# Nanobody replacements against an AMP-dependent synthetase and ligase

The target is an AMP-dependent synthetase and ligase from Simiduia, possibly just one domain of it.

Target sequence: MADKPLMPRIELQDGPASDVCRLRLRIEDDLFWFDGHFPDTPILPGVVQMNWARQLGFALWPECEWIRRASNLEVVKFQQVVRPGDSVELVLTLERDRQRLGFAYSAGEKHYSSGRLVVVA

Starting nanobody, numbered sequentially along the chain: QVQLVESGGGLVQAGGSLRLSCAASGSRFLVIEMGWYRQAPGKERELVAAIRNGRSIDYADSVKGRFTISRDNAKNTVYLQMNSLKPEDTAVYYCNFMIIDLPPRPIPRGPYWGKGTPVTVSS

Predicted structure:
Amino acid sequence: MADKPLMPRIELQDGPASDVCRLRLRIEDDLFWFDGHFPDTPILPGVVQMNWARQLGFALWPECEWIRRASNLEVVKFQQVVRPGDSVELVLTLERDRQRLGFAYSAGEKHYSSGRLVVVA
Amino acid sequence: QVQLVESGGGLVQAGGSLRLSCAASGSRFLVIEMGWYRQAPGKERELVAAIRNGRSIDYADSVKGRFTISRDNAKNTVYLQMNSLKPEDTAVYYCNFMIIDLPPRPIPRGPYWGKGTPVTVSS
Repeated sequence: MADKPLMPRIELQDGPASDVCRLRLRIEDDLFWFDGHFPDTPILPGVVQMNWARQLGFALWPECEWIRRASNLEVVKFQQVVRPGDSVELVLTLERDRQRLGFAYSAGEKHYSSGRLVVVA
Repeated sequence: QVQLVESGGGLVQAGGSLRLSCAASGSRFLVIEMGWYRQAPGKERELVAAIRNGRSIDYADSVKGRFTISRDNAKNTVYLQMNSLKPEDTAVYYCNFMIIDLPPRPIPRGPYWGKGTPVTVSS
């Protein structure tokens, strides 16, 4: 269980120099998050998508220490499920002045999820 | 751990060309910066070319217009195309990567260095 990967295979497509980072994620079936007792049709949990966005955001912009605490969601949408085998684009958008981290998961016209991570005082 | 494998060096006459490559292999990681440095005998290691912060590219003044750095993100590979080579380009060339190590959570790590590939340019 601890040996299964918690993070997907990831390729940098663009950024993070302009406060926007575009990543390609390969959602392989060996991820820990697909390992469950009732897996008829495994899906990637929405909370994992949020946590990946926050964790990657902090690693990409470590000077923005507030990202570690950005656990609250605004304007969240979960439109389609992410499944094993999907190749997914993640776009991270940093709003430095407002301490917000936007995320959007998609593949072409297919929109999986989007939202903003914020810190609540 | 990430390992870097360089290739493409060798002996070439002045005015010639070489193409260096460096591939990163290992567990899950995201490559964020790649570069080439060189060290001639008796000199300090110096930057030749780097791809920083995604697509920002830096070159040493001495190689501008002659060398081109490029990357293949799918293969985690960086290339250095060296044209119009001069005897002063003789050095050991090292690749250099900065990464985000992904398991168990993303952590920036680096720099990682290759073993070096010798390039000799004869007059």

All structures and binding effects here are computed predictions, not laboratory measurements.

## 1. Leu30Ile

Is the Leu30Ile mutant worth pursuing for binding?

Prediction: Yes, it binds better than the starting design and becomes the baseline.

In CDR1, Leu30 rests against target Ile10, Glu11, Leu12 and Leu23. Isoleucine keeps only Ile10 and Leu12. Its earlier branching may fit this hydrophobic strand surface better, despite the smaller footprint.

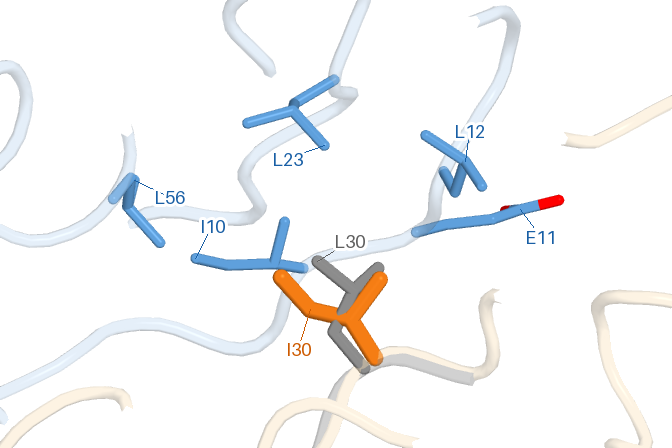
Leu30Ile beside target Ile10, Glu11, Leu12 and Leu23, with the old side chain gray, the new one orange and target residues blue. Only one of the repeated predictions is pictured each time, with dashes for its possible hydrogen bonds; only those that persist from model to model count as bonds in the text.

## 2. Ile100Ser

Is the Ile100Ser mutant a stronger binder than the baseline?

Prediction: No, much weaker.

Ile100, in CDR3, lies against Ala59 and Leu60 on a target helix. With serine, the nanobody cannot be placed reliably. A small polar side chain probably leaves that nonpolar patch uncovered.

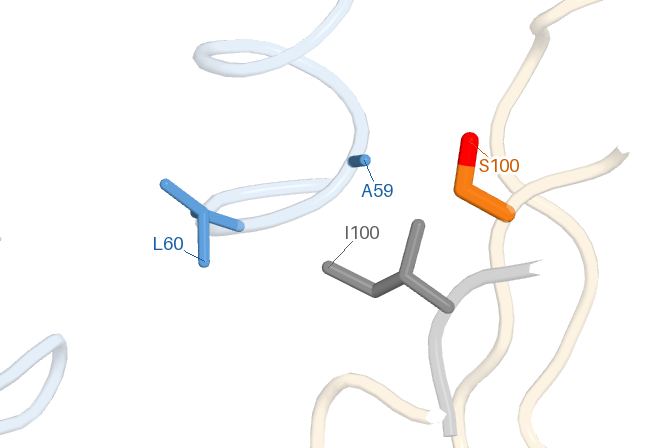
Ile100Ser with target Ala59 and Leu60.

## 3. Ile30Leu and Ile100Tyr

Does the mutant carrying Ile30Leu and Ile100Tyr bind the target more tightly than the baseline?

Prediction: No, binding is far weaker.

The isoleucines cover target Ile10 and Leu12, and Ala59 and Leu60, respectively. The mutant has no trustworthy binding arrangement. Tyrosine may be too bulky, but position 30 also returns to a less favored residue, so the causes are entangled.

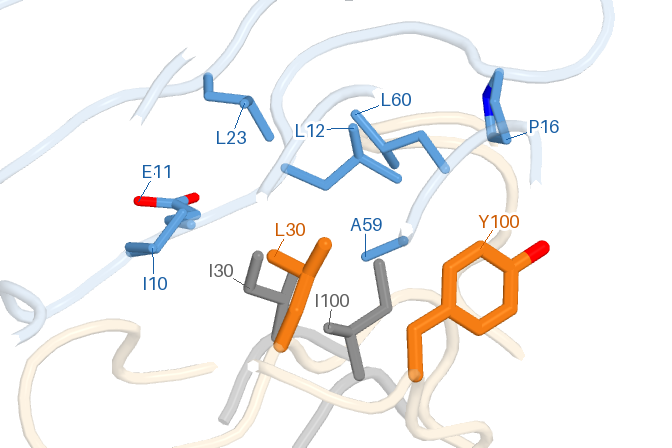
Ile30Leu and Ile100Tyr with target Ile10, Leu12, Ala59 and Leu60.

## 4. Ser27Thr and Arg28Lys

If we introduce Ser27Thr and Arg28Lys, does binding go down?

Prediction: Yes, it drops.

In CDR1, Arg28 forms salt bridges with target Glu28 and Asp30, hydrogen-bonds to the Met7 backbone, and lies along Pro5, Pro8 and the like-charged Arg9. Lysine holds none of these steadily. Thr27 grazes target Arg9, where serine had no lasting contact, and the binder's Ala74 backbone gains a hydrogen bond to target Glu11. Losing arginine's network is the likelier cause, though neither replacement is tested alone.

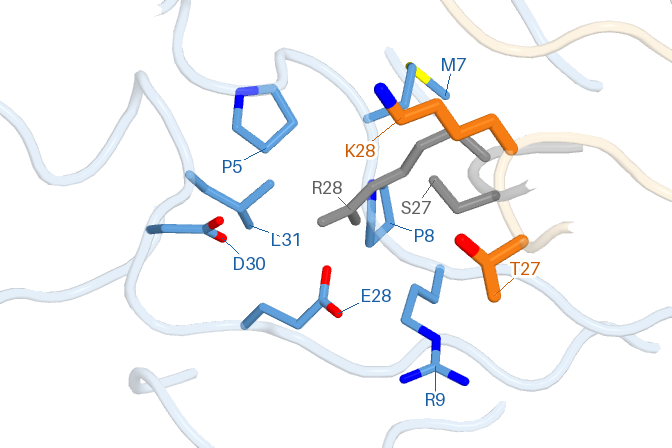
Ser27Thr and Arg28Lys with target Met7, Arg9, Glu28 and Asp30.

## 5. Pro108Ile

True or false: compared with the baseline, Pro108Ile changes binding very little.

Prediction: False; binding deteriorates sharply.

Pro108 in CDR3 sits on target Ala59, whereas isoleucine meets Pro62 instead. Proline's ring restricts the backbone and may hold the loop in shape against the helix.

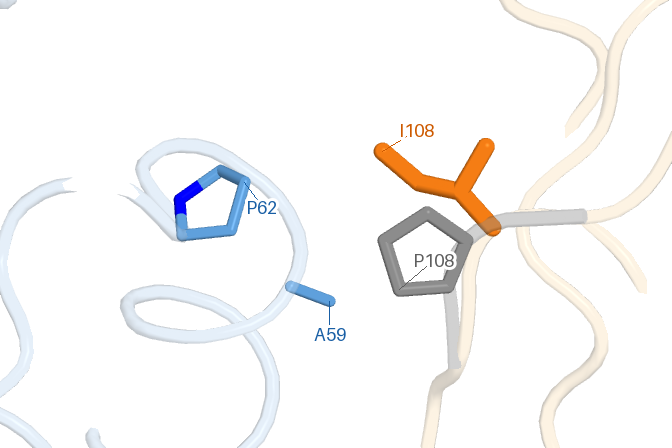
Pro108Ile with target Ala59 and Pro62.

## 6. Asn53Ser and Ile100Arg

Is the mutant with Asn53Ser and Ile100Arg worth pursuing for binding?

Prediction: No, it binds much worse.

Asn53 in CDR2 touches target Ala17, while Ile100 covers Ala59 and Leu60. After both replacements, the nanobody's position is uncertain. A charge on that nonpolar patch is plausibly costly, but Ser53 could contribute too.

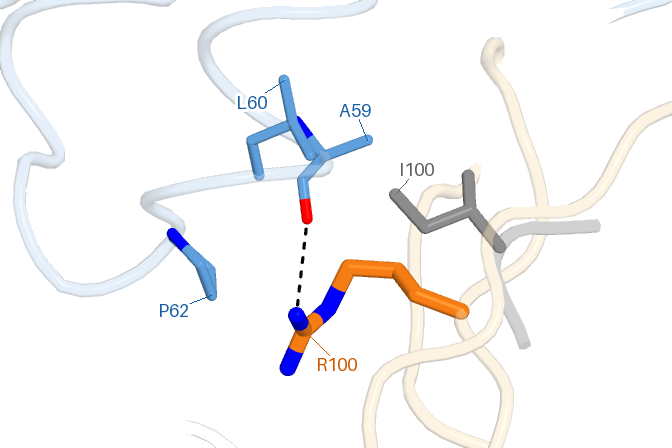
Ile100Arg with target Ala59, Leu60 and Pro62.

## 7. Ile32Leu

Is the Ile32Leu mutant a stronger binder than the baseline?

Prediction: Yes, much stronger. It becomes the baseline, retaining Ile30.

In CDR1, Ile32 presses against target Leu12. Leucine only brushes Leu12 and Leu60. Such light contacts do not explain so large a gain, although leucine might let neighboring loops settle better.

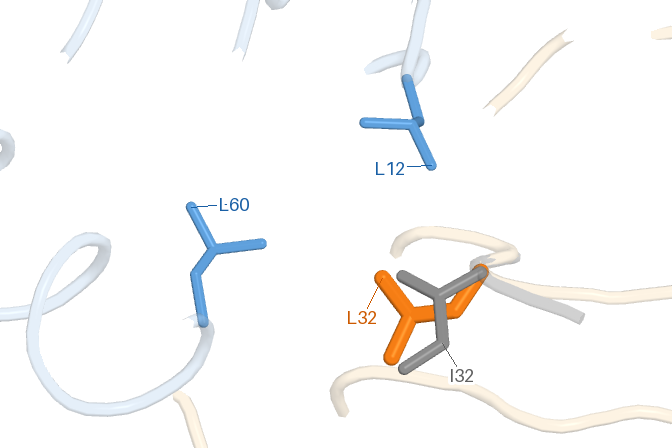
Ile32Leu with target Leu12 and Leu60.

## 8. Leu32Phe and Asn53Arg

Does the mutant carrying Leu32Phe and Asn53Arg bind more tightly than the baseline?

Prediction: No, binding is far weaker.

In the baseline, Leu32 skims target Leu12 and Leu60, and Asn53 now nestles against target Gly15, with a hydrogen bond between their backbones. No dependable placement emerges for the mutant. Both replacements add bulk, and either could crowd the interface.

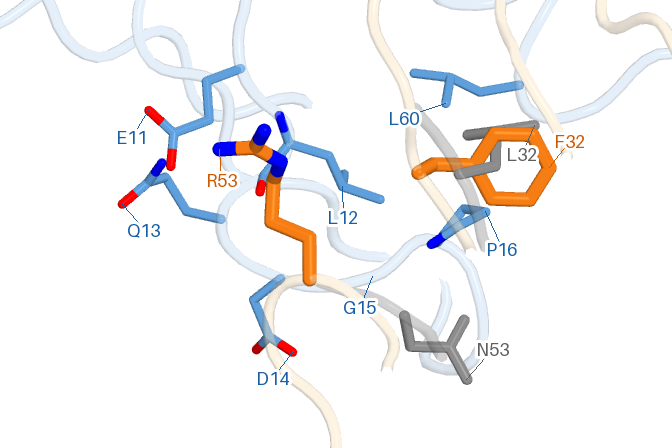
Leu32Phe and Asn53Arg, laid onto the earlier design's pose, with target Leu12, Gly15 and Leu60.

## 9. Arg52Lys and Ser56Arg

If we introduce Arg52Lys and Ser56Arg, does binding go down?

Prediction: No, it goes up, and both replacements join the baseline.

Neither CDR2 position makes a persistent target contact before or after, so contacts leave the gain unexplained. Added positive charge or altered loop shape might help, but neither replacement can be credited alone.

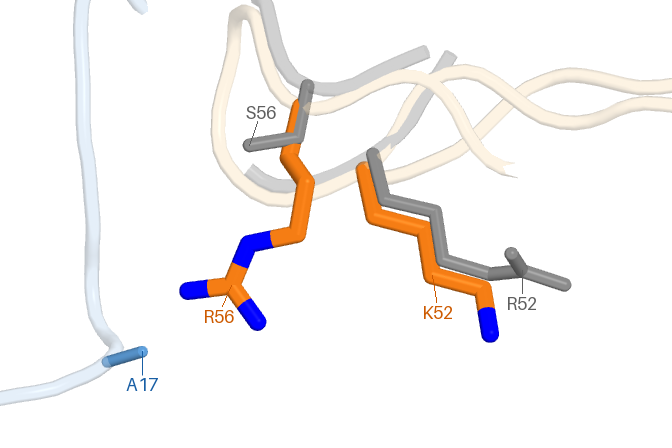
Arg52Lys and Ser56Arg with target Ala17.

## 10. Ile30Leu

True or false: compared with the baseline, Ile30Leu changes binding very little.

Prediction: False; binding deteriorates greatly.

Leucine again reaches target Glu11 and Leu23 as well as Ile10 and Leu12. As in the first trial, touching more residues does not mean a better result. Side-chain shape seems to matter more here.

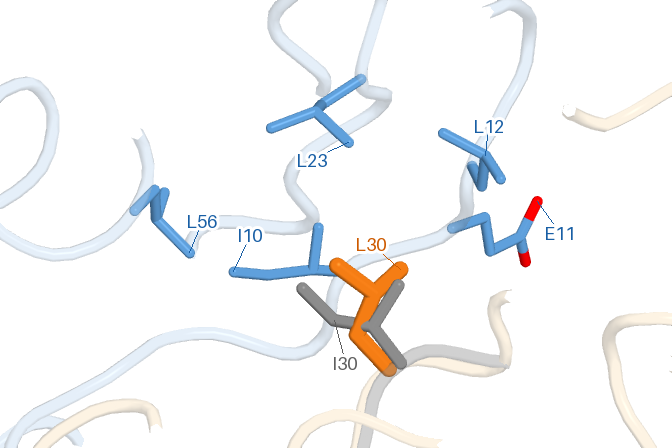
Ile30Leu with target Ile10, Glu11, Leu12 and Leu23.

## 11. Arg55Phe

Is the Arg55Phe mutant worth pursuing for binding?

Prediction: No, it binds much worse.

Arg55 in CDR2 lies against target Asp14 and forms a salt bridge with it. Phenylalanine keeps the contact but cannot pair with the charge. Binder Asn53 also loses its hold on target Gly15, and a new contact between binder Pro106 and target Met7 evidently fails to compensate.

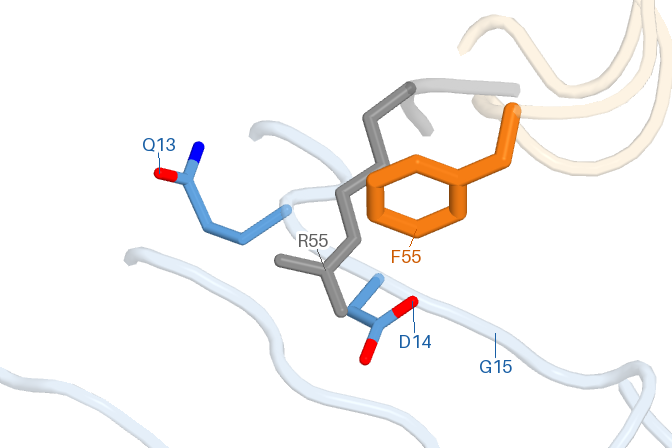
Arg55Phe with target Gln13, Asp14 and Gly15.

## 12. Asn53Arg

Is the Asn53Arg mutant a stronger binder than the baseline?

Prediction: No, far weaker.

Asn53 fits against target Gly15 and hydrogen-bonds to the backbones of Gly15 and Ala17. Arginine bonds to the target's Leu60 backbone instead. Binder Pro106 gains target Met7, but framework Asn73 loses its hydrogen bond to target Glu11. The long side chain appears ill-suited to this loop, and could by itself account for the eighth trial's loss.

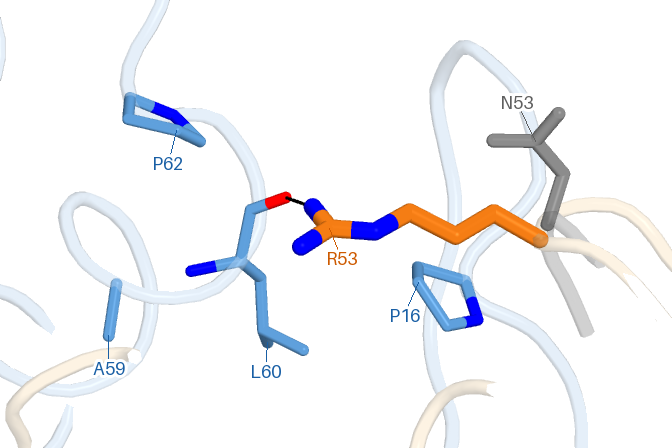
Asn53Arg, with the old binder laid onto the new pose, beside target Pro16, Ala59, Leu60 and Pro62.

## 13. Gly54Leu

Does the Gly54Leu mutant bind the target more tightly than the baseline?

Prediction: No, binding is much weaker.

Gly54 in CDR2 lightly touches the target from Leu12 to Gly15. Leucine makes firmer contact with Leu12 and Gln13, and binder Asn53 picks up target Pro16. However, the hydrogen bonds from Asn53 to target Gly15 and from Asn73 to target Glu11 disappear. Glycine probably permits a close approach that leucine obstructs.

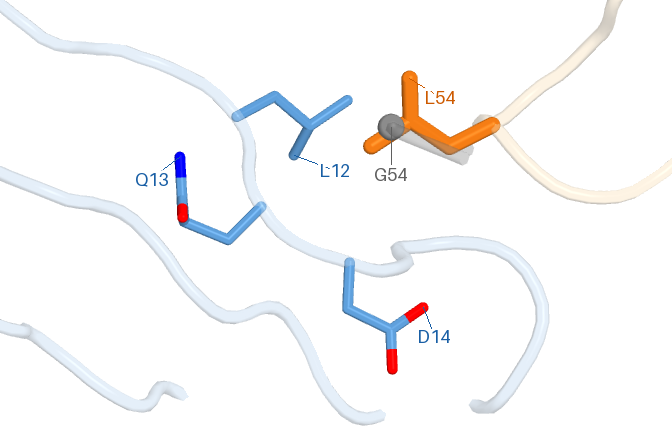
Gly54Leu with target Leu12, Gln13 and Asp14.

## 14. Arg28Lys and Pro106Lys

If we introduce Arg28Lys and Pro106Lys, does binding go down?

Prediction: Yes, it drops steeply.

This time Lys28 keeps target Met7, Pro8 and Glu28, but loses Pro5, Arg9 and the Asp30 salt bridge. In CDR3, Pro106 rests on target Gln55 and Leu56, while lysine finds no stable partner. Binder Leu102 also leaves target Met7, Pro108 leaves Ala59, and Asn73 loses its bond to Glu11. The interface seems to loosen broadly, and either replacement may be responsible.

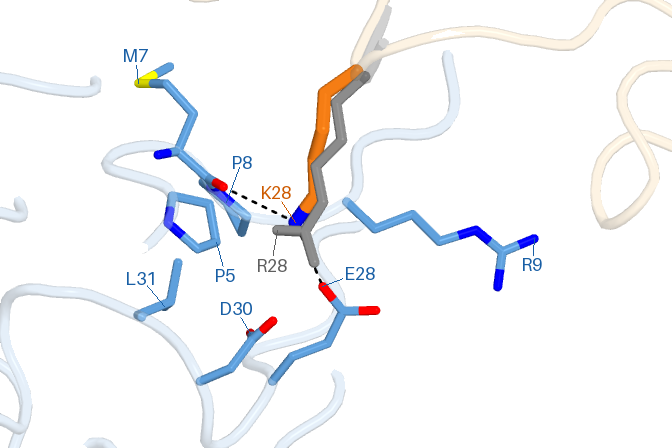
Arg28Lys with target Met7, Pro8, Glu28 and Asp30.

## 15. Arg28His and Leu102Phe

True or false: compared with the baseline, Arg28His with Leu102Phe changes binding very little.

Prediction: False; binding deteriorates severely.

Histidine, shorter and mostly uncharged, keeps only target Pro5 from arginine's network. In CDR3, Leu102 sits against target Met7 and Ile10, whereas phenylalanine merely grazes Ile10. Both losses probably matter, but their shares are unknown.

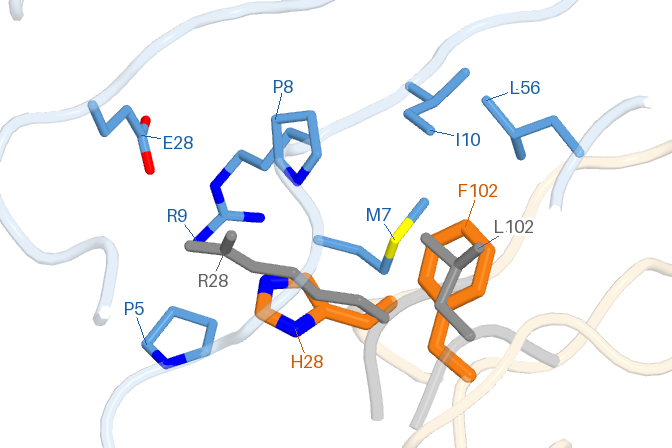
Arg28His and Leu102Phe with target Pro5, Met7, Ile10 and Glu28.

## What the predictions favor

The best design carries Leu30Ile, Ile32Leu, Arg52Lys and Ser56Arg. It has a confidently modelled interface and is predicted to bind far better than the starting nanobody.

Final sequence: QVQLVESGGGLVQAGGSLRLSCAASGSRFIVLEMGWYRQAPGKERELVAAIKNGRRIDYADSVKGRFTISRDNAKNTVYLQMNSLKPEDTAVYYCNFMIIDLPPRPIPRGPYWGKGTPVTVSS

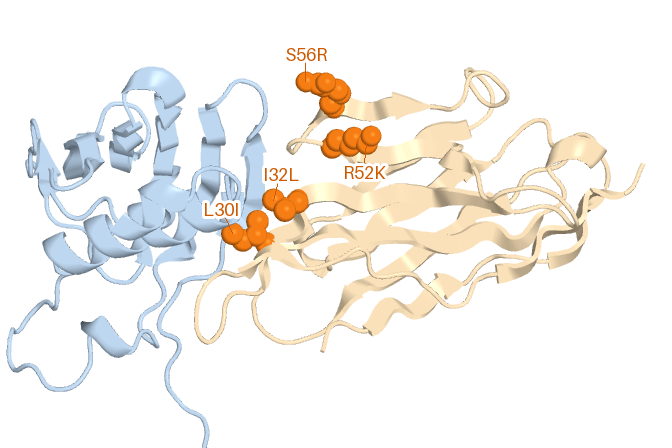
The final complex, with the target pale blue, the binder pale orange and side chains that differ from the start as orange spheres.

On the target's nonpolar surfaces, the predictions favor aliphatic side chains of particular shapes: Ile30 against target Ile10 and Leu12, Ile100 against Ala59 and Leu60, and Leu102 against Met7 and Ile10. Pro106 and Pro108 line the target helix. Leucine is preferred to isoleucine at binder position 32, and Lys52 with Arg56 helps as a pair, both for unclear reasons.

At the acidic sites, the predictions favor Arg28 facing target Glu28 and Asp30, and Arg55 facing Asp14. Compact Asn53 and Gly54 suit the loop around target Gly15, while framework Asn73 hydrogen-bonds to target Glu11.

They argue against leucine at 30, bulk at 53 or 54, losing the charge at 55, serine at 100 and isoleucine at 108. Replacing Arg28, Leu102 or Pro106, or putting phenylalanine at 32 or tyrosine or arginine at 100, also looks unfavorable, though that evidence comes only from paired replacements.